# A nanobody against the helical face of a response regulator domain

A leucine on one of the target's helices lay in the middle of the site, ringed by the nanobody's aromatic and aliphatic side chains, with a lysine one turn away. The target was a response regulatory domain-containing protein from Betaproteobacteria.

Target sequence: MSSARATDPPPGTLNCFLVEDSPLIRENLIATLQEMLDLEVVGQAEDEAGALRWLHDEAVPCDIVIIDIFLKRGTGLSLLPKARLLQPEAKLVVLSNYATADMRRRCAELGADRVFDKSSELDELIAYCLDLASSRA

Starting nanobody: QLQLVESGGGLVQAGGSLRLSCTASGSVQVAGWFRQGPGKEREFVAYIDLLEDETYYADSVKGRFTISRDNAKNTLYLQMNSLKSEDTAVYYCAAISANPNKRAVWGKGTRVTVSS

Predicted starting complex, target first:
Amino acid sequence: MSSARATDPPPGTLNCFLVEDSPLIRENLIATLQEMLDLEVVGQAEDEAGALRWLHDEAVPCDIVIIDIFLKRGTGLSLLPKARLLQPEAKLVVLSNYATADMRRRCAELGADRVFDKSSELDELIAYCLDLASSRA
Amino acid sequence: QLQLVESGGGLVQAGGSLRLSCTASGSVQVAGWFRQGPGKEREFVAYIDLLEDETYYADSVKGRFTISRDNAKNTLYLQMNSLKSEDTAVYYCAAISANPNKRAVWGKGTRVTVSS
Repeated sequence: MSSARATDPPPGTLNCFLVEDSPLIRENLIATLQEMLDLEVVGQAEDEAGALRWLHDEAVPCDIVIIDIFLKRGTGLSLLPKARLLQPEAKLVVLSNYATADMRRRCAELGADRVFDKSSELDELIAYCLDLASSRA
Repeated sequence: QLQLVESGGGLVQAGGSLRLSCTASGSVQVAGWFRQGPGKEREFVAYIDLLEDETYYADSVKGRFTISRDNAKNTLYLQMNSLKSEDTAVYYCAAISANPNKRAVWGKGTRVTVSS
């Protein structure tokens, strides 16, 4: 079987935008996502203001937007409806250290597709991304 | 279910002005304008966050376009001044409902043509 032509559709690479205020957590999460998945982090921000600037000035279409809702300068809950509006085809995912039933409900009401506990559900996030990539391939 | 109806599009000379309207059938949290020019992808123009009373504009329209709201009419406006041929597009209103269903809802669009 000969190799695919250069003009064949490329395999689905997930484009990801990540909002996370901790530089260490952000670096580790990017490394994990890009090592475990066919995924490119096409943008990143450390707070709501930076995320909004990216979303309307620098954005490319994303497959997934990952948001930590307890960002240093605010909760980040107000970012969810803006991100939903500005990336209508992306999966909007929340990472939180406080993923209680009430917080999951609030995030879903604001437009989140999924909420994962940052300390205990990172494997579930990876599995979600693998499933998303498969639906695109 | 939230519905959005745009109006105000038309043909205008370069340097001219138009005002677009978007009337919503229910309460919204965030609403905005997008546009799609010939052969281009849909792009962000402006939005207003009605809860935090904040506005944002794409760089290409800053200083020329103004988004605003009339609460009594449940209507958003996009005032477009100093229009250029590159502003030619179908303009879409989009919004996030204040009701429990938080999906983005889109209007059908209104066409703006800027002649040189």

However plausible, the structures and binding effects described here were computed, not measured. Numbering runs sequentially along each chain and follows no antibody scheme.

In the starting model that leucine, Leu85, lay against binder residues Val30, Phe34, Tyr47 and Ile96. The lysine, Lys82, formed salt bridges with the binder's Asp49 and Glu54. Target Leu52 and His56 bordered this patch on one side, and Arg84 and Pro88 on the other. Each variant was compared with the baseline, the best design up to that point.

## The helix face around target Lys82 and Leu85

The first variant carried D49Q, at the start of CDR2, and predicted affinity fell. Binder Asp49 had rested against target Lys82 and paired with its charge, whereas the glutamine variant could not be placed reliably. An amide can accept a hydrogen bond from lysine but cannot form a salt bridge, so the lost charge was a likely cause, perhaps along with the extra length.

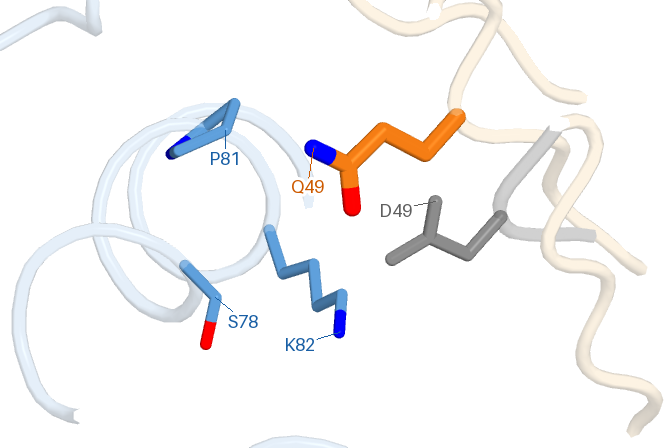
D49Q beside target Ser78, Pro81 and Lys82, with the old side chain in gray, the new one in orange and the target's residues in blue. These views use one predicted model apiece and draw its polar contacts as dashes; the description keeps to bonds found in a majority of the models.

Combining D49W with A94F also lowered predicted affinity, and no dependable binding mode emerged. Tryptophan removed the acid facing target Lys82, while phenylalanine put a ring at the base of CDR3, where binder Ala94 had only grazed target Leu85. Lost charge, crowding or both could have been responsible.

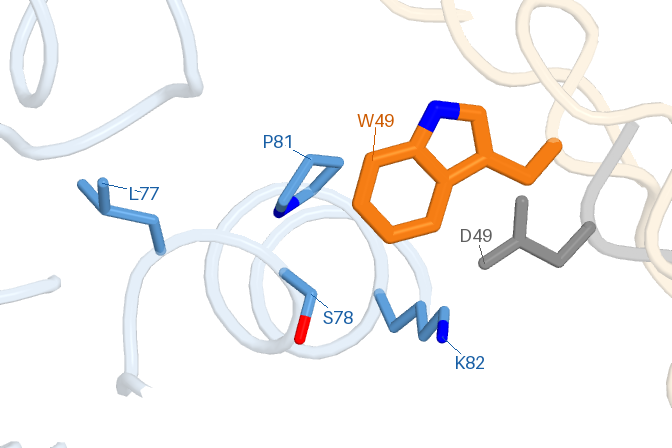
D49W with target Leu77, Ser78, Pro81 and Lys82.

With Q29W in CDR1 and Y47W in the framework, predicted affinity dropped. Binder Gln29 had made only glancing contact with target Pro81 and Leu110, but Tyr47 had lain across target Lys82, Leu85 and Leu86. The wider indole may have fitted that central position poorly, though without a trustworthy model of the complex neither tryptophan could be singled out.

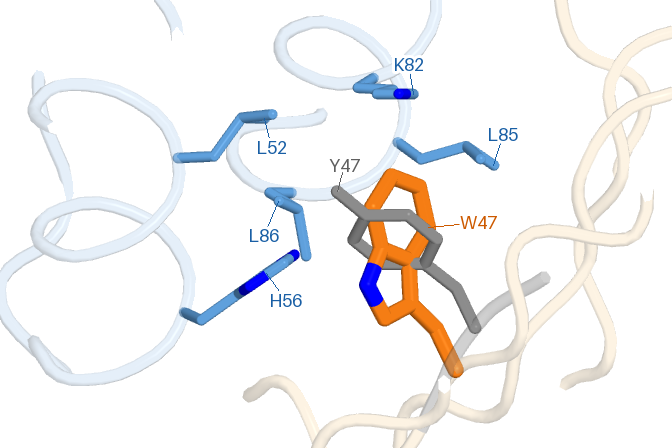
Y47W among target Leu52, His56, Lys82, Leu85 and Leu86.

Next came V30I with Y47T, and predicted affinity declined. Binder Val30, in CDR1, had nestled against target Pro81, Lys82 and Leu85, so both substitutions altered the covering of the same helix. The variant's placement was uncertain. Threonine probably could not span the surface that tyrosine had covered, and isoleucine may have added bulk where there was little room.

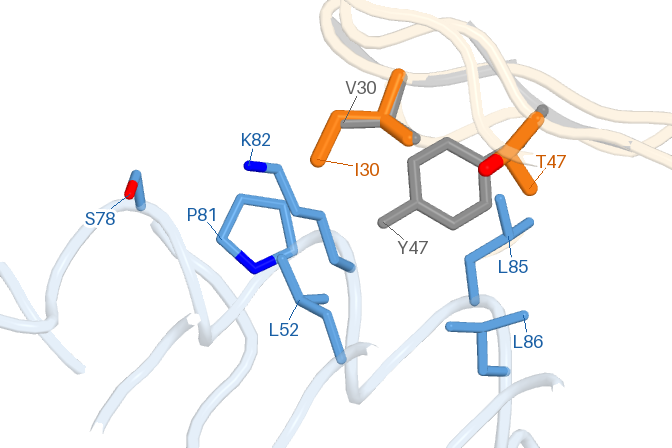
Y47T and V30I laid onto the earlier design's pose, near target Pro81, Lys82, Leu85 and Leu86.

V30E, tried alone, brought predicted affinity down as well, and gave no convincing complex. An acid near target Lys82 might look attractive, but valine had also been touching Pro81 and Leu85. A carboxylate against those nonpolar side chains would presumably give up water for little return. The starting design remained the baseline.

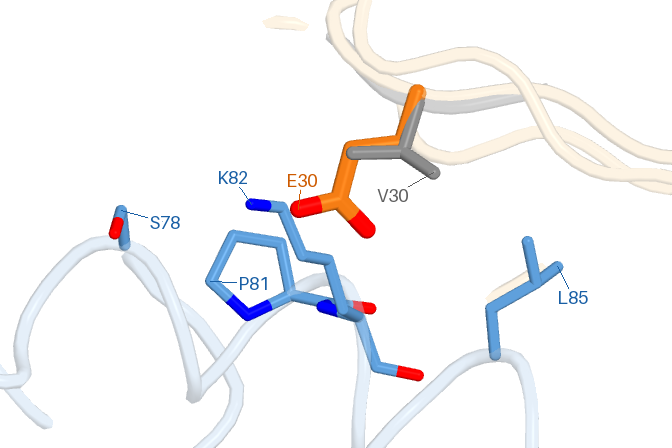
V30E superimposed on the earlier design's pose, with target Ser78, Pro81, Lys82 and Leu85.

## The edges at target Arg84 and Ser78

Two conservative substitutions in CDR3, I96V and R103K, raised predicted affinity. Binder Val96 kept the contacts that isoleucine had made with target Arg84 and Leu85, and Lys103 brushed Arg84 where arginine had found no steady partner. The clearer change was next door: binder Lys102 gained a hydrogen bond to the backbone of target Glu109 and settled against Gly111. Across the interface, binder Tyr56 lost touch with target Leu52. The loop may have seated itself better, although the effect could not be assigned to either substitution. Both were carried into the new baseline.

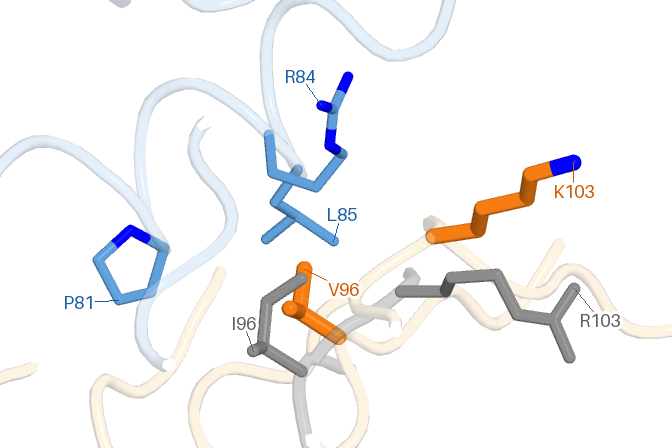
I96V and R103K with target Pro81, Arg84 and Leu85.

The charge reversal E52R, in CDR2, left predicted affinity essentially unchanged. In this baseline binder Glu52 scarcely reached target Ser78. Arginine formed a hydrogen bond to that serine, but the bond from binder Lys102 to the target's Glu109 backbone disappeared. Gain and loss may have cancelled, or a bond at the watery rim may simply have been worth little. Glu52 stayed.

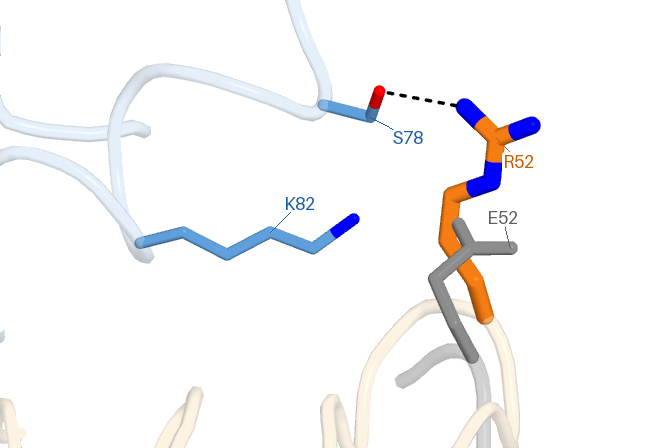
E52R next to target Ser78 and Lys82.

## Across the site, from target His56 to Pro88

When V30R was paired with Y56D, predicted affinity fell sharply. Binder Val30 had been covering target Pro81 and Leu85, and Tyr56, just past CDR2, had leaned on target His56. The variant had no reliable docked arrangement. As with V30E, a charge at position 30 probably suited the nonpolar patch badly, but the lost ring at position 56 could have mattered as much.

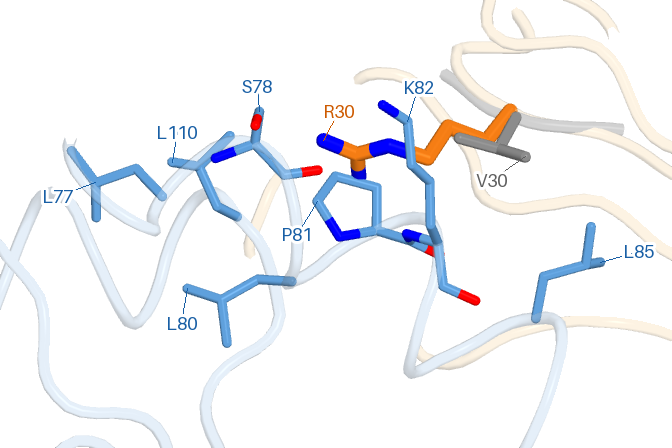
V30R laid onto the earlier design's pose, amid target residues including Pro81, Lys82, Leu85 and Leu110.

Y47Q together with Y56S produced another steep fall in predicted affinity. In the baseline, binder Tyr47 hydrogen-bonded to target His56 and lay against it as well as Lys82, Leu85 and Leu86, while binder Tyr56 touched the same histidine. The new contacts could not be established, but exchanging both rings for smaller polar groups plausibly stripped away much of the packing on this side.

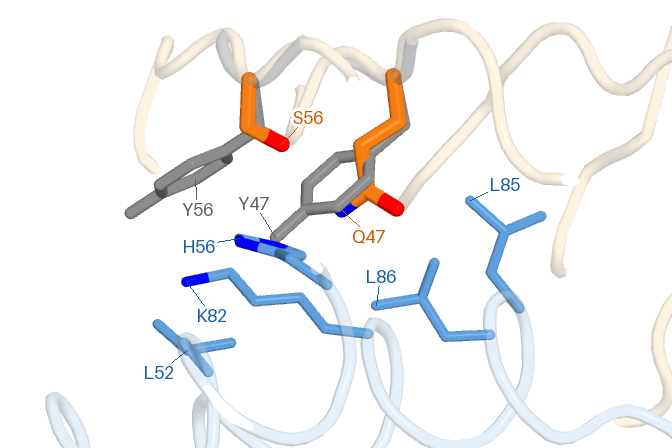
Y47Q and Y56S overlaid on the earlier design's pose, with target Leu52, His56, Lys82, Leu85 and Leu86.

For D49R with A104M, predicted affinity dropped far below the baseline, and the binding mode was unresolved. Arginine replaced the partner of target Lys82 with a like charge, which fitted the pattern of the earlier variants lacking Asp49. Methionine may have contributed too, since it was much longer than binder Ala104, a CDR3 residue that had just skimmed target Arg84 and Pro88.

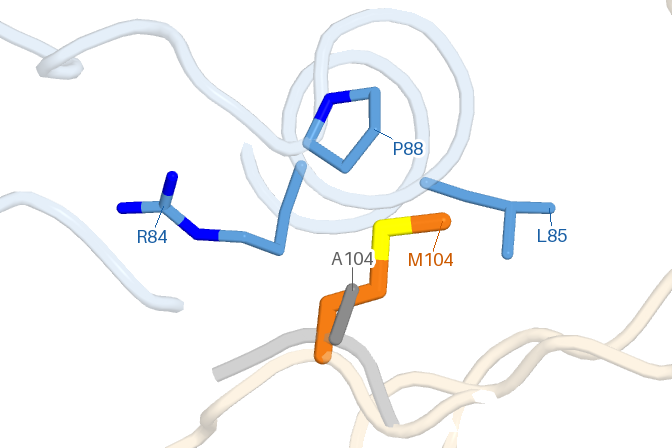
A104M placed on the earlier design's pose, beside target Arg84, Leu85 and Pro88.

A104D on its own reduced predicted affinity. Aspartate made fuller contact with target Arg84 than alanine had, binder Lys103 now lay against Arg84 and Gly111, and binder Val96 reached target Pro81. Binder Lys102, however, lost its backbone hydrogen bond to Arg84, along with its bond to the Glu109 backbone and its packing on that residue. The loop seemed to have traded well-aligned hydrogen bonds for less useful contact, and the new acid formed no salt bridge with the arginine in return.

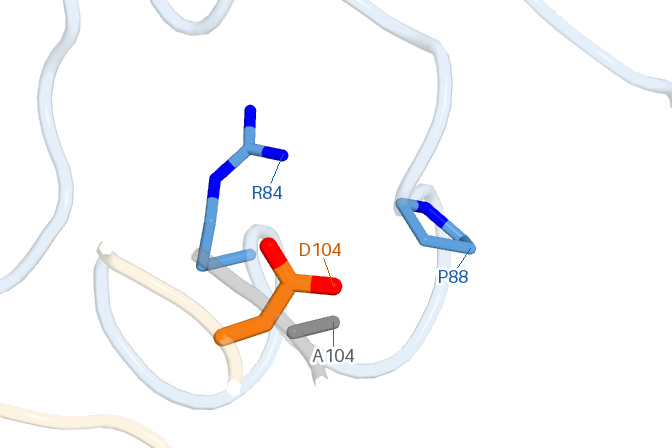
A104D with target Arg84 and Pro88.

## The binder's sheet and its borders

The single substitution G32K sent predicted affinity down steeply. Binder Gly32, on the strand leaving CDR1, had only just met target Leu85, and the lysine variant could not be docked with any certainty. Glycine's value probably lay in the room it left for the leucine, a space that a long, charged side chain would crowd.

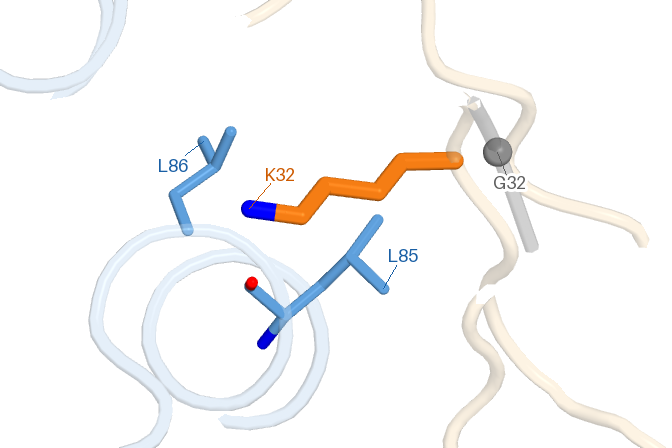
G32K laid onto the earlier design's pose, facing target Leu85 and Leu86.

With Y47M, predicted affinity rose. Methionine gave up tyrosine's hydrogen bond and packing with target His56 but retained Lys82, Leu85 and Leu86. Around it, binder Tyr56 exchanged target His56 for Leu52 and Lys82, and binder Val30 regained contact with Lys82. This suggested that position 47 mainly needed a nonpolar side chain that fitted the helix, and that the hydrogen bond was dispensable. The variant became the baseline.

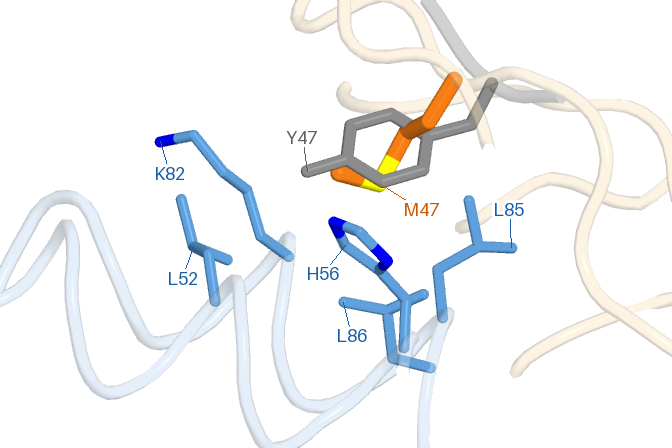
Y47M among target Leu52, His56, Lys82, Leu85 and Leu86.

Q29Y was then combined with the reversion M47Y, and predicted affinity climbed further. Binder Gln29 had rested on target Pro81 alone, whereas Tyr29 spanned Pro81 and Leu110. Restored Tyr47 recovered its hydrogen bond and packing with target His56. Binder Glu52, Tyr56 and Val96 picked up target Ser78, His56 and Pro81 respectively, while binder Val30 let go of Lys82 and binder Lys102 of Glu109.

This variant differed from the baseline preceding Y47M only by Q29Y, so the net gain over those two steps pointed to Tyr29, probably through its ring covering more nonpolar surface. Methionine at 47 was never tried alongside it. Both tyrosines were carried forward.

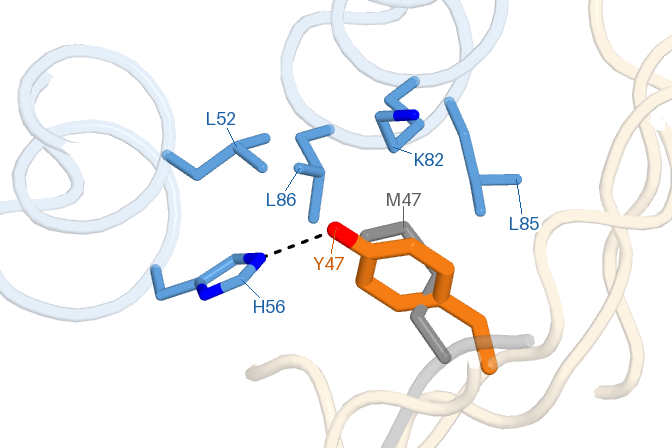
M47Y with target Leu52, His56, Lys82, Leu85 and Leu86.

Pairing Y56R with A94V caused a large fall in predicted affinity. Binder Tyr56 had touched target Leu52, His56 and Lys82, and arginine kept only the histidine. Val94 pressed on target Leu85 more than alanine had, and binder Glu54 regained a salt bridge with Lys82. However, binder Tyr47 lost its hydrogen bond to target His56, and Val96 slipped off Pro81. Lost aromatic packing or crowding beneath Leu85 could each explain the result, and the baseline was kept.

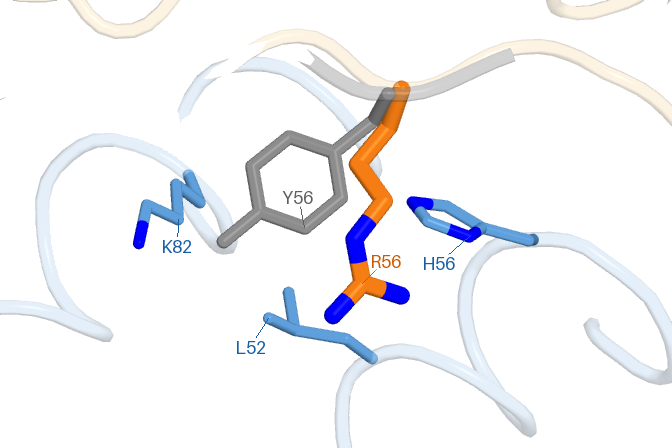
Y56R beside target Leu52, His56 and Lys82.

## The whole interface

The best design carried Q29Y, I96V and R103K. Its predicted affinity was far above that of the starting nanobody, and its interface was modelled with confidence.

Final nanobody: QLQLVESGGGLVQAGGSLRLSCTASGSVYVAGWFRQGPGKEREFVAYIDLLEDETYYADSVKGRFTISRDNAKNTLYLQMNSLKSEDTAVYYCAAVSANPNKKAVWGKGTRVTVSS

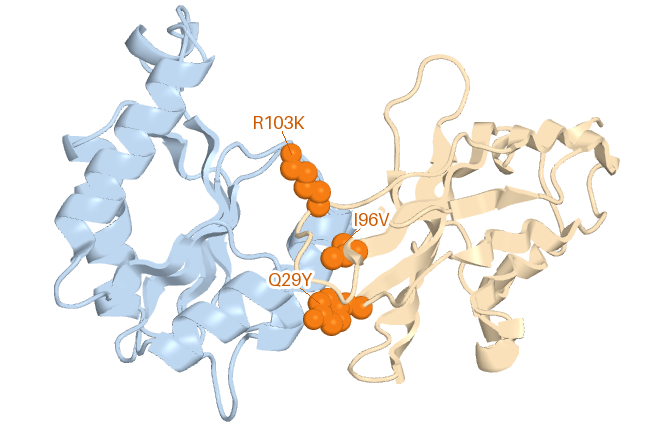
The final complex, with the target in pale blue, the binder in pale orange and the side chains that differ from the start as orange spheres.

The predictions favored a nonpolar cradle for target Pro81, Leu85 and Leu86, built from binder Val30, Phe34, Phe44, Val96 and either tyrosine or methionine at 47, with Gly32 apparently leaving room for Leu85. Around it they favored aspartate at 49 for target Lys82, tyrosine at 29 for Pro81 and Leu110, and probably a ring at 56 for Leu52 and His56. In the final model binder Lys102 hydrogen-bonded to target Arg84 and the Ala112 backbone, and binder Trp106 covered Pro88, though neither these residues nor the two phenylalanines were varied. Position 52 accepted either charge.

The substitutions to avoid, by the same predictions, were those that put a charge at binder position 30, lysine at 32 or aspartate at 104, or that removed the acid at 49. Tryptophan or small polar residues at 47, polar replacements at 56 and larger residues at 94 also looked unfavorable, but were seen only alongside other substitutions.